# Nanobody design against an Algoriphagus CheY-like domain

The target is a CheY chemotaxis protein or CheY-like receiver domain from Algoriphagus.

Target sequence: MQILLIEDDLLEQARFSQTLALLHFEIIIIHAEDGQEALDILTTAKTLPNLILLDLNMPRLNGIEFLKKIRTMPNLKLIPVVVFSTSTNLSDINSCYELGIASFIQKPFDHKLYKETVKSLINYWSIRTLHTITPK

Starting nanobody, numbered sequentially along the chain: QVQLVESGGGLVQPGGSLRLSCAASGFTFSDARMNWYRQVPGQGLEWVTSIYLSGVTYYADSVKGRFTVSRDNPKSTVSLQMNSLKPEDTGVYYCMAKDVFIINGYHWGQGTQVTVSS

This is the structural model for those sequences.
């Protein structure tokens, strides 16, 4: 399984990667620091990710603007997006669901809960039937 | 054995122009987001501009309309055209590459001095 992690904080990226290693998950992670880098990866990659894990608060092409862009792109619009963010803004949550995210998960502060959250997320997406994207 | 080598710095009068170049080797240049940073005397390291894989560009507010970043993937170079230079643009300019397909794929050049003075 291949995840595109969109996260501007390198410490948060390292936390996610280390948590996967602790859980013994063999997940291929591609990391983008912002929405524009994520879009570049998605439009130039040989293979598309199975899941996008998205933080909303980023400096260039923020998370909501990124969602808007990929939802207009036929080859990218069906990739499942899970928002994994510290945001509790109800307007942001509603906007993301209107843009067709699979789930909105608030990042737990607690390390133990963070690990259990990541474990649940990976276990769920590992068994889910994924939508097939028809090449152009 | 990744290398980023900046060149084109120098002394220029206010209102003048300089063109910086950064020659890259030892990695897949077309997979990298290319960036310019500067160290201004008495201040910390400041982001100046980025050019993405697609050619999309972003600029710090302090340089918008005066600076233009470009890349030449066949030659593995990124350039910074600096126009209407001001004394506050004085500093050491660093090229930085981030390979978007490699975790911790950050590489820095050694810097080139730009001095804007009468």
């Amino acid at each position: 399984m291949q995840i595109l992690l969109i996260e501007d904080d390198l410490l948060e990226q390292a936390r996610f990667s280390q948590t996967l290693a602790l859980l013994h998950f063999e997940i291929i992670i591609i990391h983008a620091e912002d929405g524009q880098e994520a879009l570049d990866i998605l439009t130039t990659a040989k293979t598309l990710p199975n899941l996008i894990l998205l933080d909303l608060n980023m400096p260039r092409l923020n998370g909501i603007e990124f969602l808007k862009k990929i939802r207009t792109m036929p080859n990218l619009k069906l990739i499942p997006v899970v928002v994994f963010s510290t945001s509790t803004n109800l307007s942001d949550i509603n906007s993301c669901y209107e843009l067709g995210i699979a789930s909105f998960i608030q990042k737990p502060f607690d390390h133990k809960l963070y690990k259990e959250t990541v474990k649940s997320l990976i276990n769920y997406w590992s068994i889910r039937t994924l939508h097939t994207i028809t090449p152009k | 054995q990744v290398q980023l080598v900046e060149s084109g710095g120098g002394l220029v009068q206010p209102g003048g122009s300089l063109r910086l170049s950064c020659a890259a080797s030892g990695f897949t240049f077309s997979d990298a987001r290319m960036n310019w940073y500067r160290q201004v005397p008495g201040q910390g390291l400041e982001w100046v501009t980025s050019i993405y894989l697609s050619g999309v560009t972003y600029y710090a507010d302090s340089v918008k309309g005066r600076f233009t970043v470009s890349r030449d993937n066949p030659k593995s170079t990124v350039s910074l055209q600096m126009n209407s230079l001001k004394p506050e643009d004085t500093g050491v300019y660093y090229c930085m590459a981030k390979d978007v397909f490699i975790i911790n794929g950050y590489h820095w050049g050694q810097g080139t001095q730009v001095t804007v003075s009468s």

All structures and binding outcomes here are computed predictions, and none has been measured.

## CDR2 and the helix opposite it

Will V56Y let the binder engage the target more strongly?

Result: No, predicted binding is about as strong. In CDR2, tyrosine rests against the target's Gln36 just as valine does, so the larger ring finds no new partner.

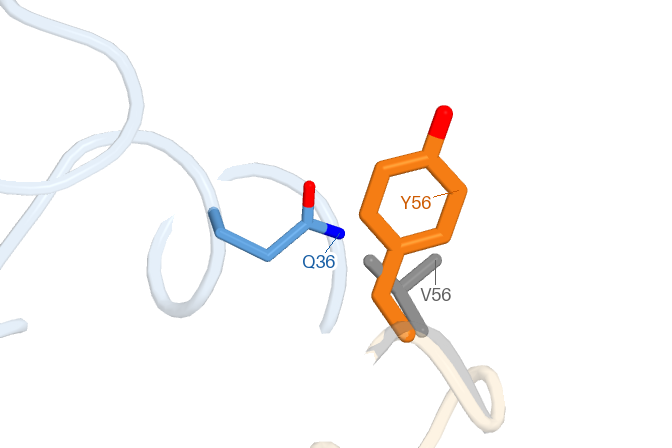
V56Y beside the target's Gln36, with the old side chain gray, the new one orange and target residues blue. Here and below, any dashes link polar atoms that lie close in one sampled model; the description keeps to bonds found in a majority of the models.

Does V56Y+V100I favor or disfavor binding?

Result: It is predicted to do neither. In CDR3, Ile100 keeps valine's packing against the target's Glu37 and Ile41 and also reaches Asp40, without evident benefit. The starting nanobody remains the parent sequence.

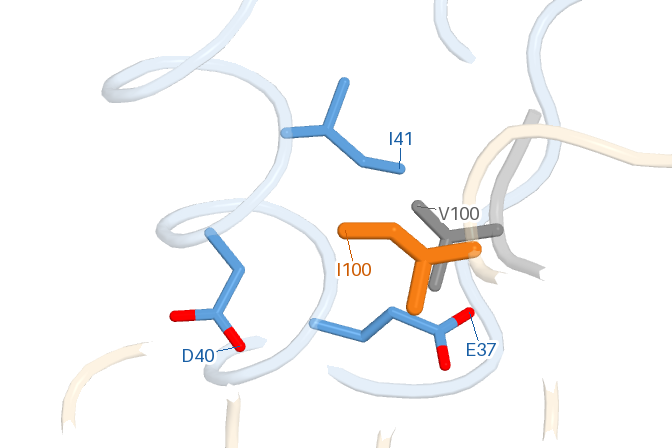
V100I with the target's Glu37, Asp40 and Ile41.

Does S54E+V56Y leave binding intact?

Result: No, it impairs predicted binding, and the design has no reliable placement. Binder Ser54 hydrogen-bonds to the target's Asp40. Since V56Y alone is neutral, the added glutamate, an acid beside an acid, may be the difficulty in this setting.

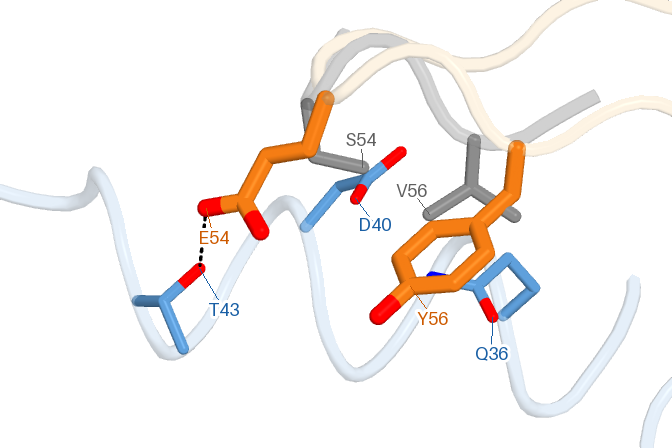
S54E+V56Y near the target's Gln36, Asp40 and Thr43.

## The target's acidic patch

Will K98H strengthen binding?

Result: No, it is expected to weaken it. Lys98 in CDR3 forms salt bridges with the target's Glu33 and Glu37 and a hydrogen bond to the His31 backbone. Histidine, shorter and mostly uncharged, probably cannot replace these, and the modelled complex becomes uncertain.

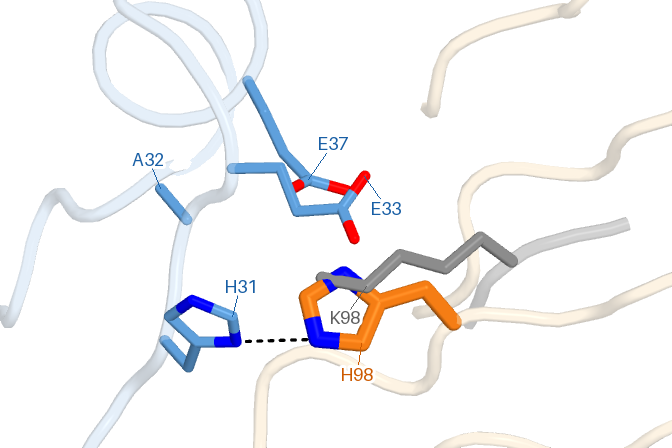
K98H with the target's His31, Glu33 and Glu37.

How does Y52F+V100T+I103V+Y106F affect binding?

Result: It strongly disfavors predicted binding, leaving no dependable pose. The design removes the hydroxyls of binder Tyr52, which hydrogen-bonds to the target's Asp34 and Arg60, and Tyr106, which bonds to Glu33. It also makes binder position 100 polar and shortens 103, so no single cause is isolated.

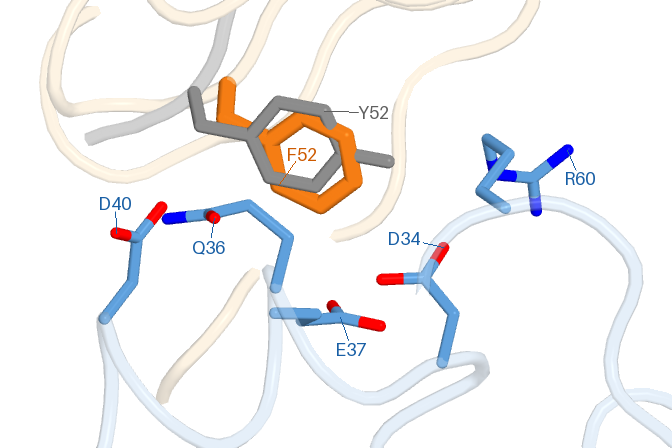
Y52F near the target's Asp34, Gln36, Glu37 and Arg60.

Does binding survive K98N?

Result: No, predicted binding is severely impaired and the docking is unresolved. Like histidine, asparagine lacks the reach and full positive charge that seem to suit the target's Glu33 and Glu37.

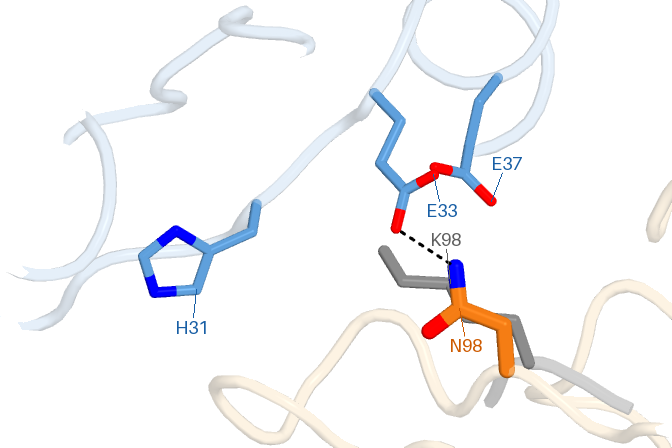
K98N with the target's His31, Glu33 and Glu37.

## Aromatic contacts across CDR2 and CDR3

Will L53V+V56Y+Y58S+I103F give a stronger hold on the target?

Result: Yes, binding is predicted to be stronger, and this becomes the parent sequence. Binder Ile103 only grazes the target's Gln13 and Ile29, whereas Phe103 packs against both and Ser17. Val53 keeps the backbone hydrogen bond to the target's Asp40. Ser58 gives up tyrosine's contacts with the target's Gln36 and Arg60, and Tyr52 stops packing against Arg60. The broader surface at 103 plausibly helps, but the gain belongs to the combination.

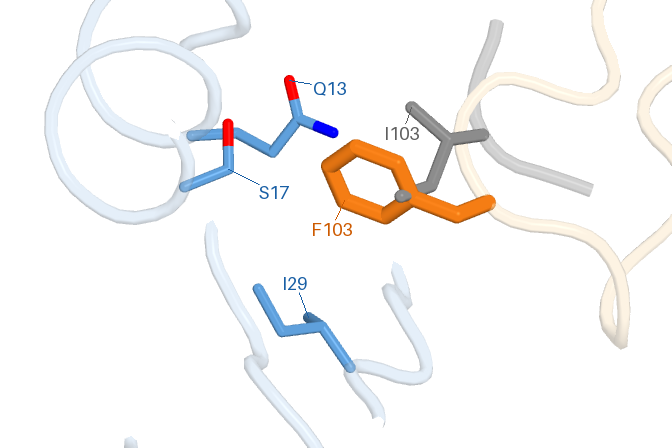
I103F with the target's Gln13, Ser17 and Ile29.

Is Y52H+Y56F+K98Y+F101S favorable or unfavorable?

Result: It is predicted to be very unfavorable, with no convincing complex. Besides altering both CDR2 tyrosines, it removes the binder's charge at 98 and the Phe101 ring that covers the target's Ile41, Thr44 and Ala45. Several losses could contribute.

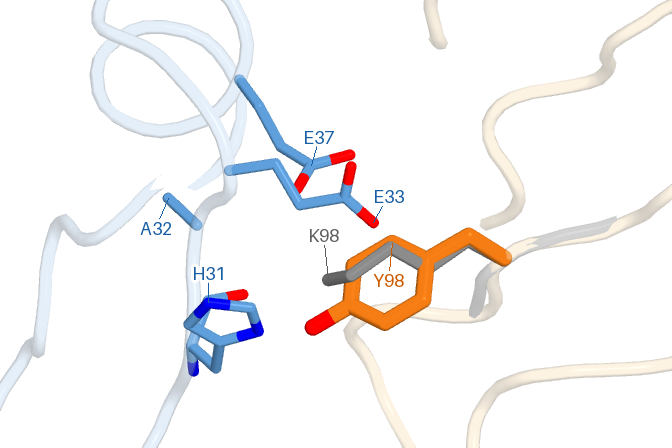
K98Y laid onto the parent sequence's pose, near the target's His31, Glu33 and Glu37.

Does Y52D preserve binding?

Result: No, predicted binding falls sharply and the binder's position is unclear. Binder Tyr52 hydrogen-bonds to the target's Asp34 and lies against Gln36 and Glu37. Aspartate removes the ring and probably meets repulsion from those acids.

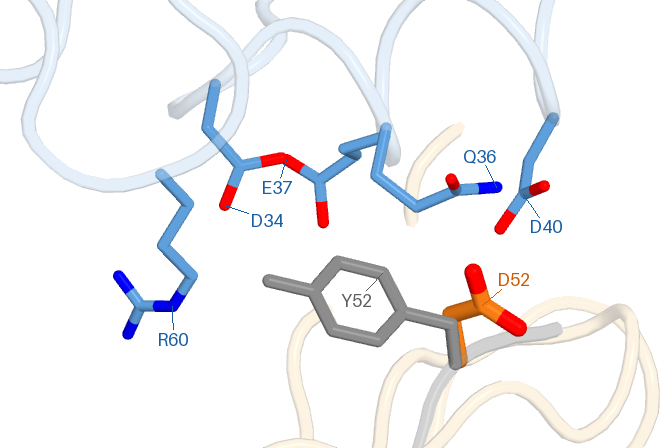
Y52D laid onto the parent sequence's pose, near the target's Asp34, Gln36 and Glu37.

## CDR3 and its neighbors on the target

Will V100I on its own tighten binding?

Result: Yes, according to the prediction, and it joins the parent sequence. Isoleucine's extra carbon adds the target's Asp40 to the Glu37 and Ile41 contacts, while binder Phe103 now also touches the target's His31. The Asp40 contact brought no gain in V56Y+V100I, so the benefit seems to depend on the surrounding substitutions.

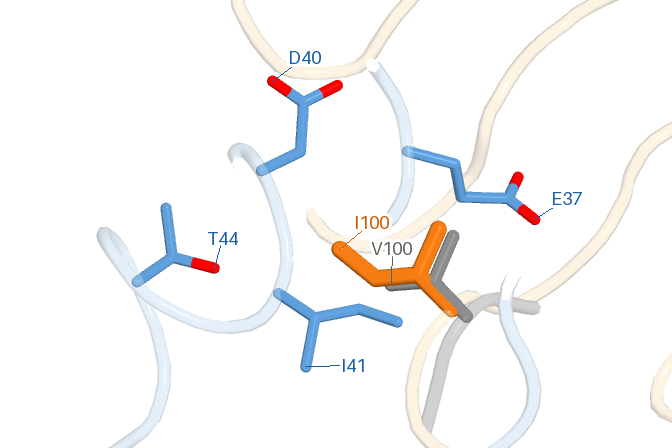
V100I with the target's Glu37, Asp40, Ile41 and Thr44.

Does R33S+K98R+F103N+Y106F help or hinder binding?

Result: It greatly hinders predicted binding, and no trustworthy pose emerges. Arg33 in CDR1 can no longer supply salt bridges to the target's Glu33 and Glu37, and the binder loses its ring at 103 and hydroxyl at 106. Arginine keeps the charge at binder position 98, but cannot be judged separately.

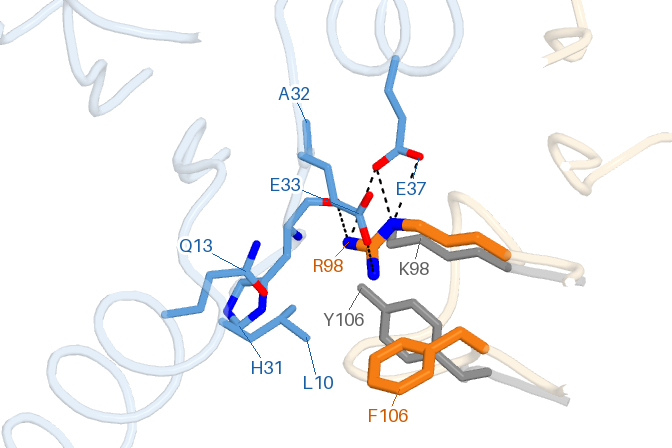
K98R+Y106F near the target's Leu10, His31, Glu33 and Glu37.

Does Y106F alone leave binding intact?

Result: No, it badly impairs predicted binding. Binder Tyr106 packs against and hydrogen-bonds to the target's Glu33, while phenylalanine merely brushes Glu33 and Leu10. The hydroxyl appears to anchor the ring, and its loss could contribute to both earlier setbacks containing Y106F.

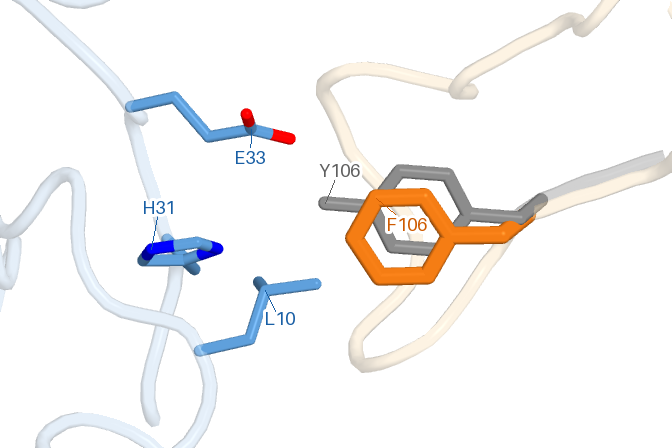
Y106F with the target's Leu10, His31 and Glu33.

## Around the target's Asp40

Will S54E make the binder engage more strongly?

Result: No, expected binding is about the same, and serine stays. Binder Ser54's hydrogen bonds to the target's Gln36 and Asp40 give way to packing against Asp40 and Thr44. This parent sequence tolerates glutamate, so charge repulsion alone cannot explain the earlier S54E+V56Y outcome.

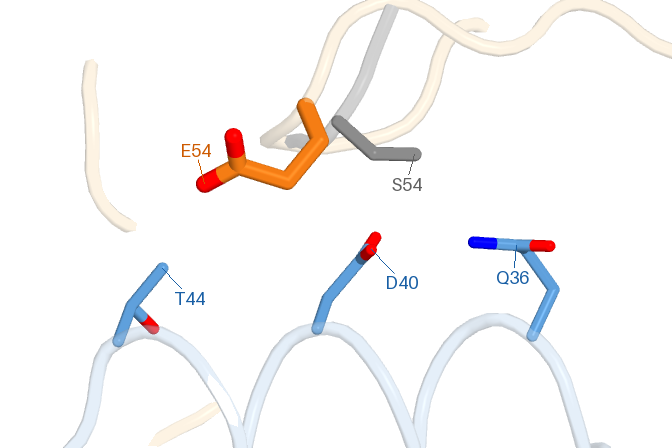
S54E with the target's Gln36, Asp40 and Thr44.

What does Y52N+K98L+F103L+N104D do to binding?

Result: It heavily disfavors predicted binding, and the pose is undetermined. The binder loses two rings and Lys98's salt bridge to the target's Glu37, while Asn104, which hydrogen-bonds to the target's Gln13, turns acidic. These effects cannot be separated.

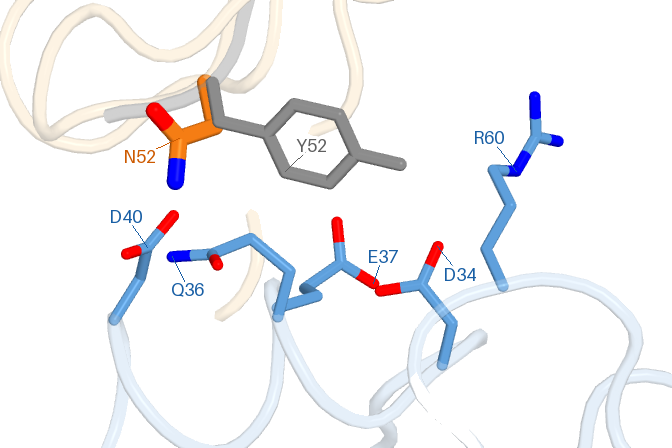
Y52N laid onto the parent sequence's pose, near the target's Asp34, Gln36 and Glu37.

Does S54R+G105A keep binding intact?

Result: Yes, and it improves predicted binding, becoming the parent sequence. Binder Arg54 trades serine's hydrogen bonds for one to the target's Thr43 and packs against Asp40 and Thr44. Its charge may suit this acidic surface, though no salt bridge appears. Ala105 in CDR3 has no stable target contact, and binder Asn104 loses its bond to the target's Gln13. Alanine could still affect loop shape, so neither substitution earns sole credit.

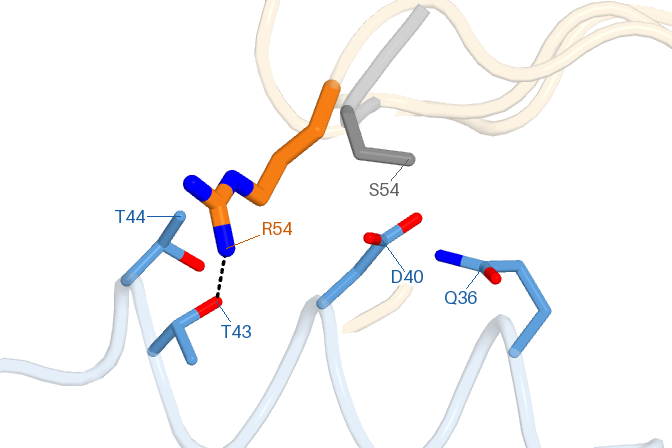
S54R with the target's Gln36, Asp40, Thr43 and Thr44.

Will Y52W+I100V+F101I+F103L strengthen the interaction?

Result: No, it is predicted to be far weaker, with no settled binding mode. Tryptophan replaces the binder's hydrogen-bonding Tyr52 with a bulkier ring, while three CDR3 side chains shrink. Crowding and lost packing are both plausible.

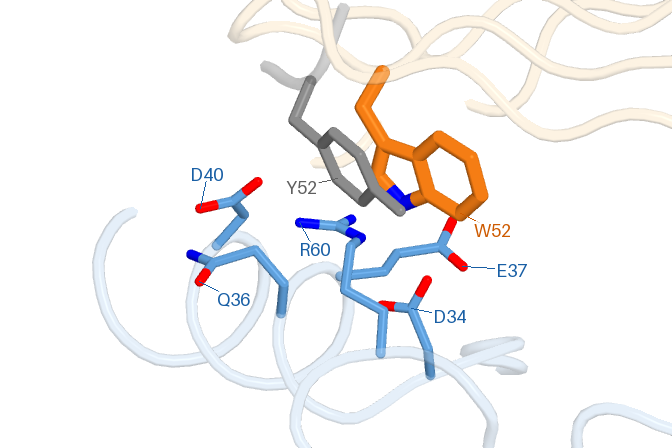
Y52W near the target's Asp34, Gln36, Glu37 and Asp40.

## What the target wants from a binder

The best design carries L53V+S54R+V56Y+Y58S+V100I+I103F+G105A. It is predicted to bind far better than the starting nanobody, with a confidently modelled interface.

Best sequence: QVQLVESGGGLVQPGGSLRLSCAASGFTFSDARMNWYRQVPGQGLEWVTSIYVRGYTSYADSVKGRFTVSRDNPKSTVSLQMNSLKPEDTGVYYCMAKDIFIFNAYHWGQGTQVTVSS

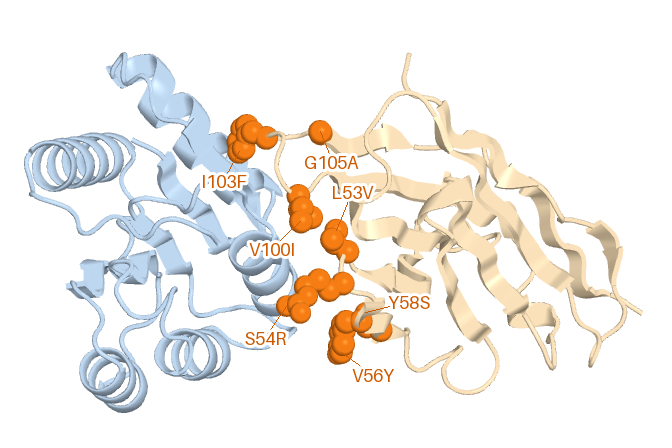
The whole final complex, with the target pale blue, the binder pale orange and side chains that differ from the start as orange spheres.

The predictions favor positive charge and hydrogen-bond donors facing the target's Glu33, Asp34 and Glu37. Single substitutions support keeping the binder's Lys98, Tyr52 and Tyr106. Binder Arg33 supplies further salt bridges, though it is never changed alone.

Around this polar center, the predictions favor substantial hydrophobic side chains on the binder: Ile100 and Phe101 over the target's Ile41, and Phe103 against its Gln13, Ser17, Ile29 and His31. Support for the two rings comes only from contacts and combined substitutions. Binder positions 54 and 56 are more permissive, with Arg54 and Tyr56 in the best design.

The changes to avoid in the binder, by these predictions, are replacing Lys98 with a shorter neutral residue, putting aspartate at 52 and removing Tyr106's hydroxyl.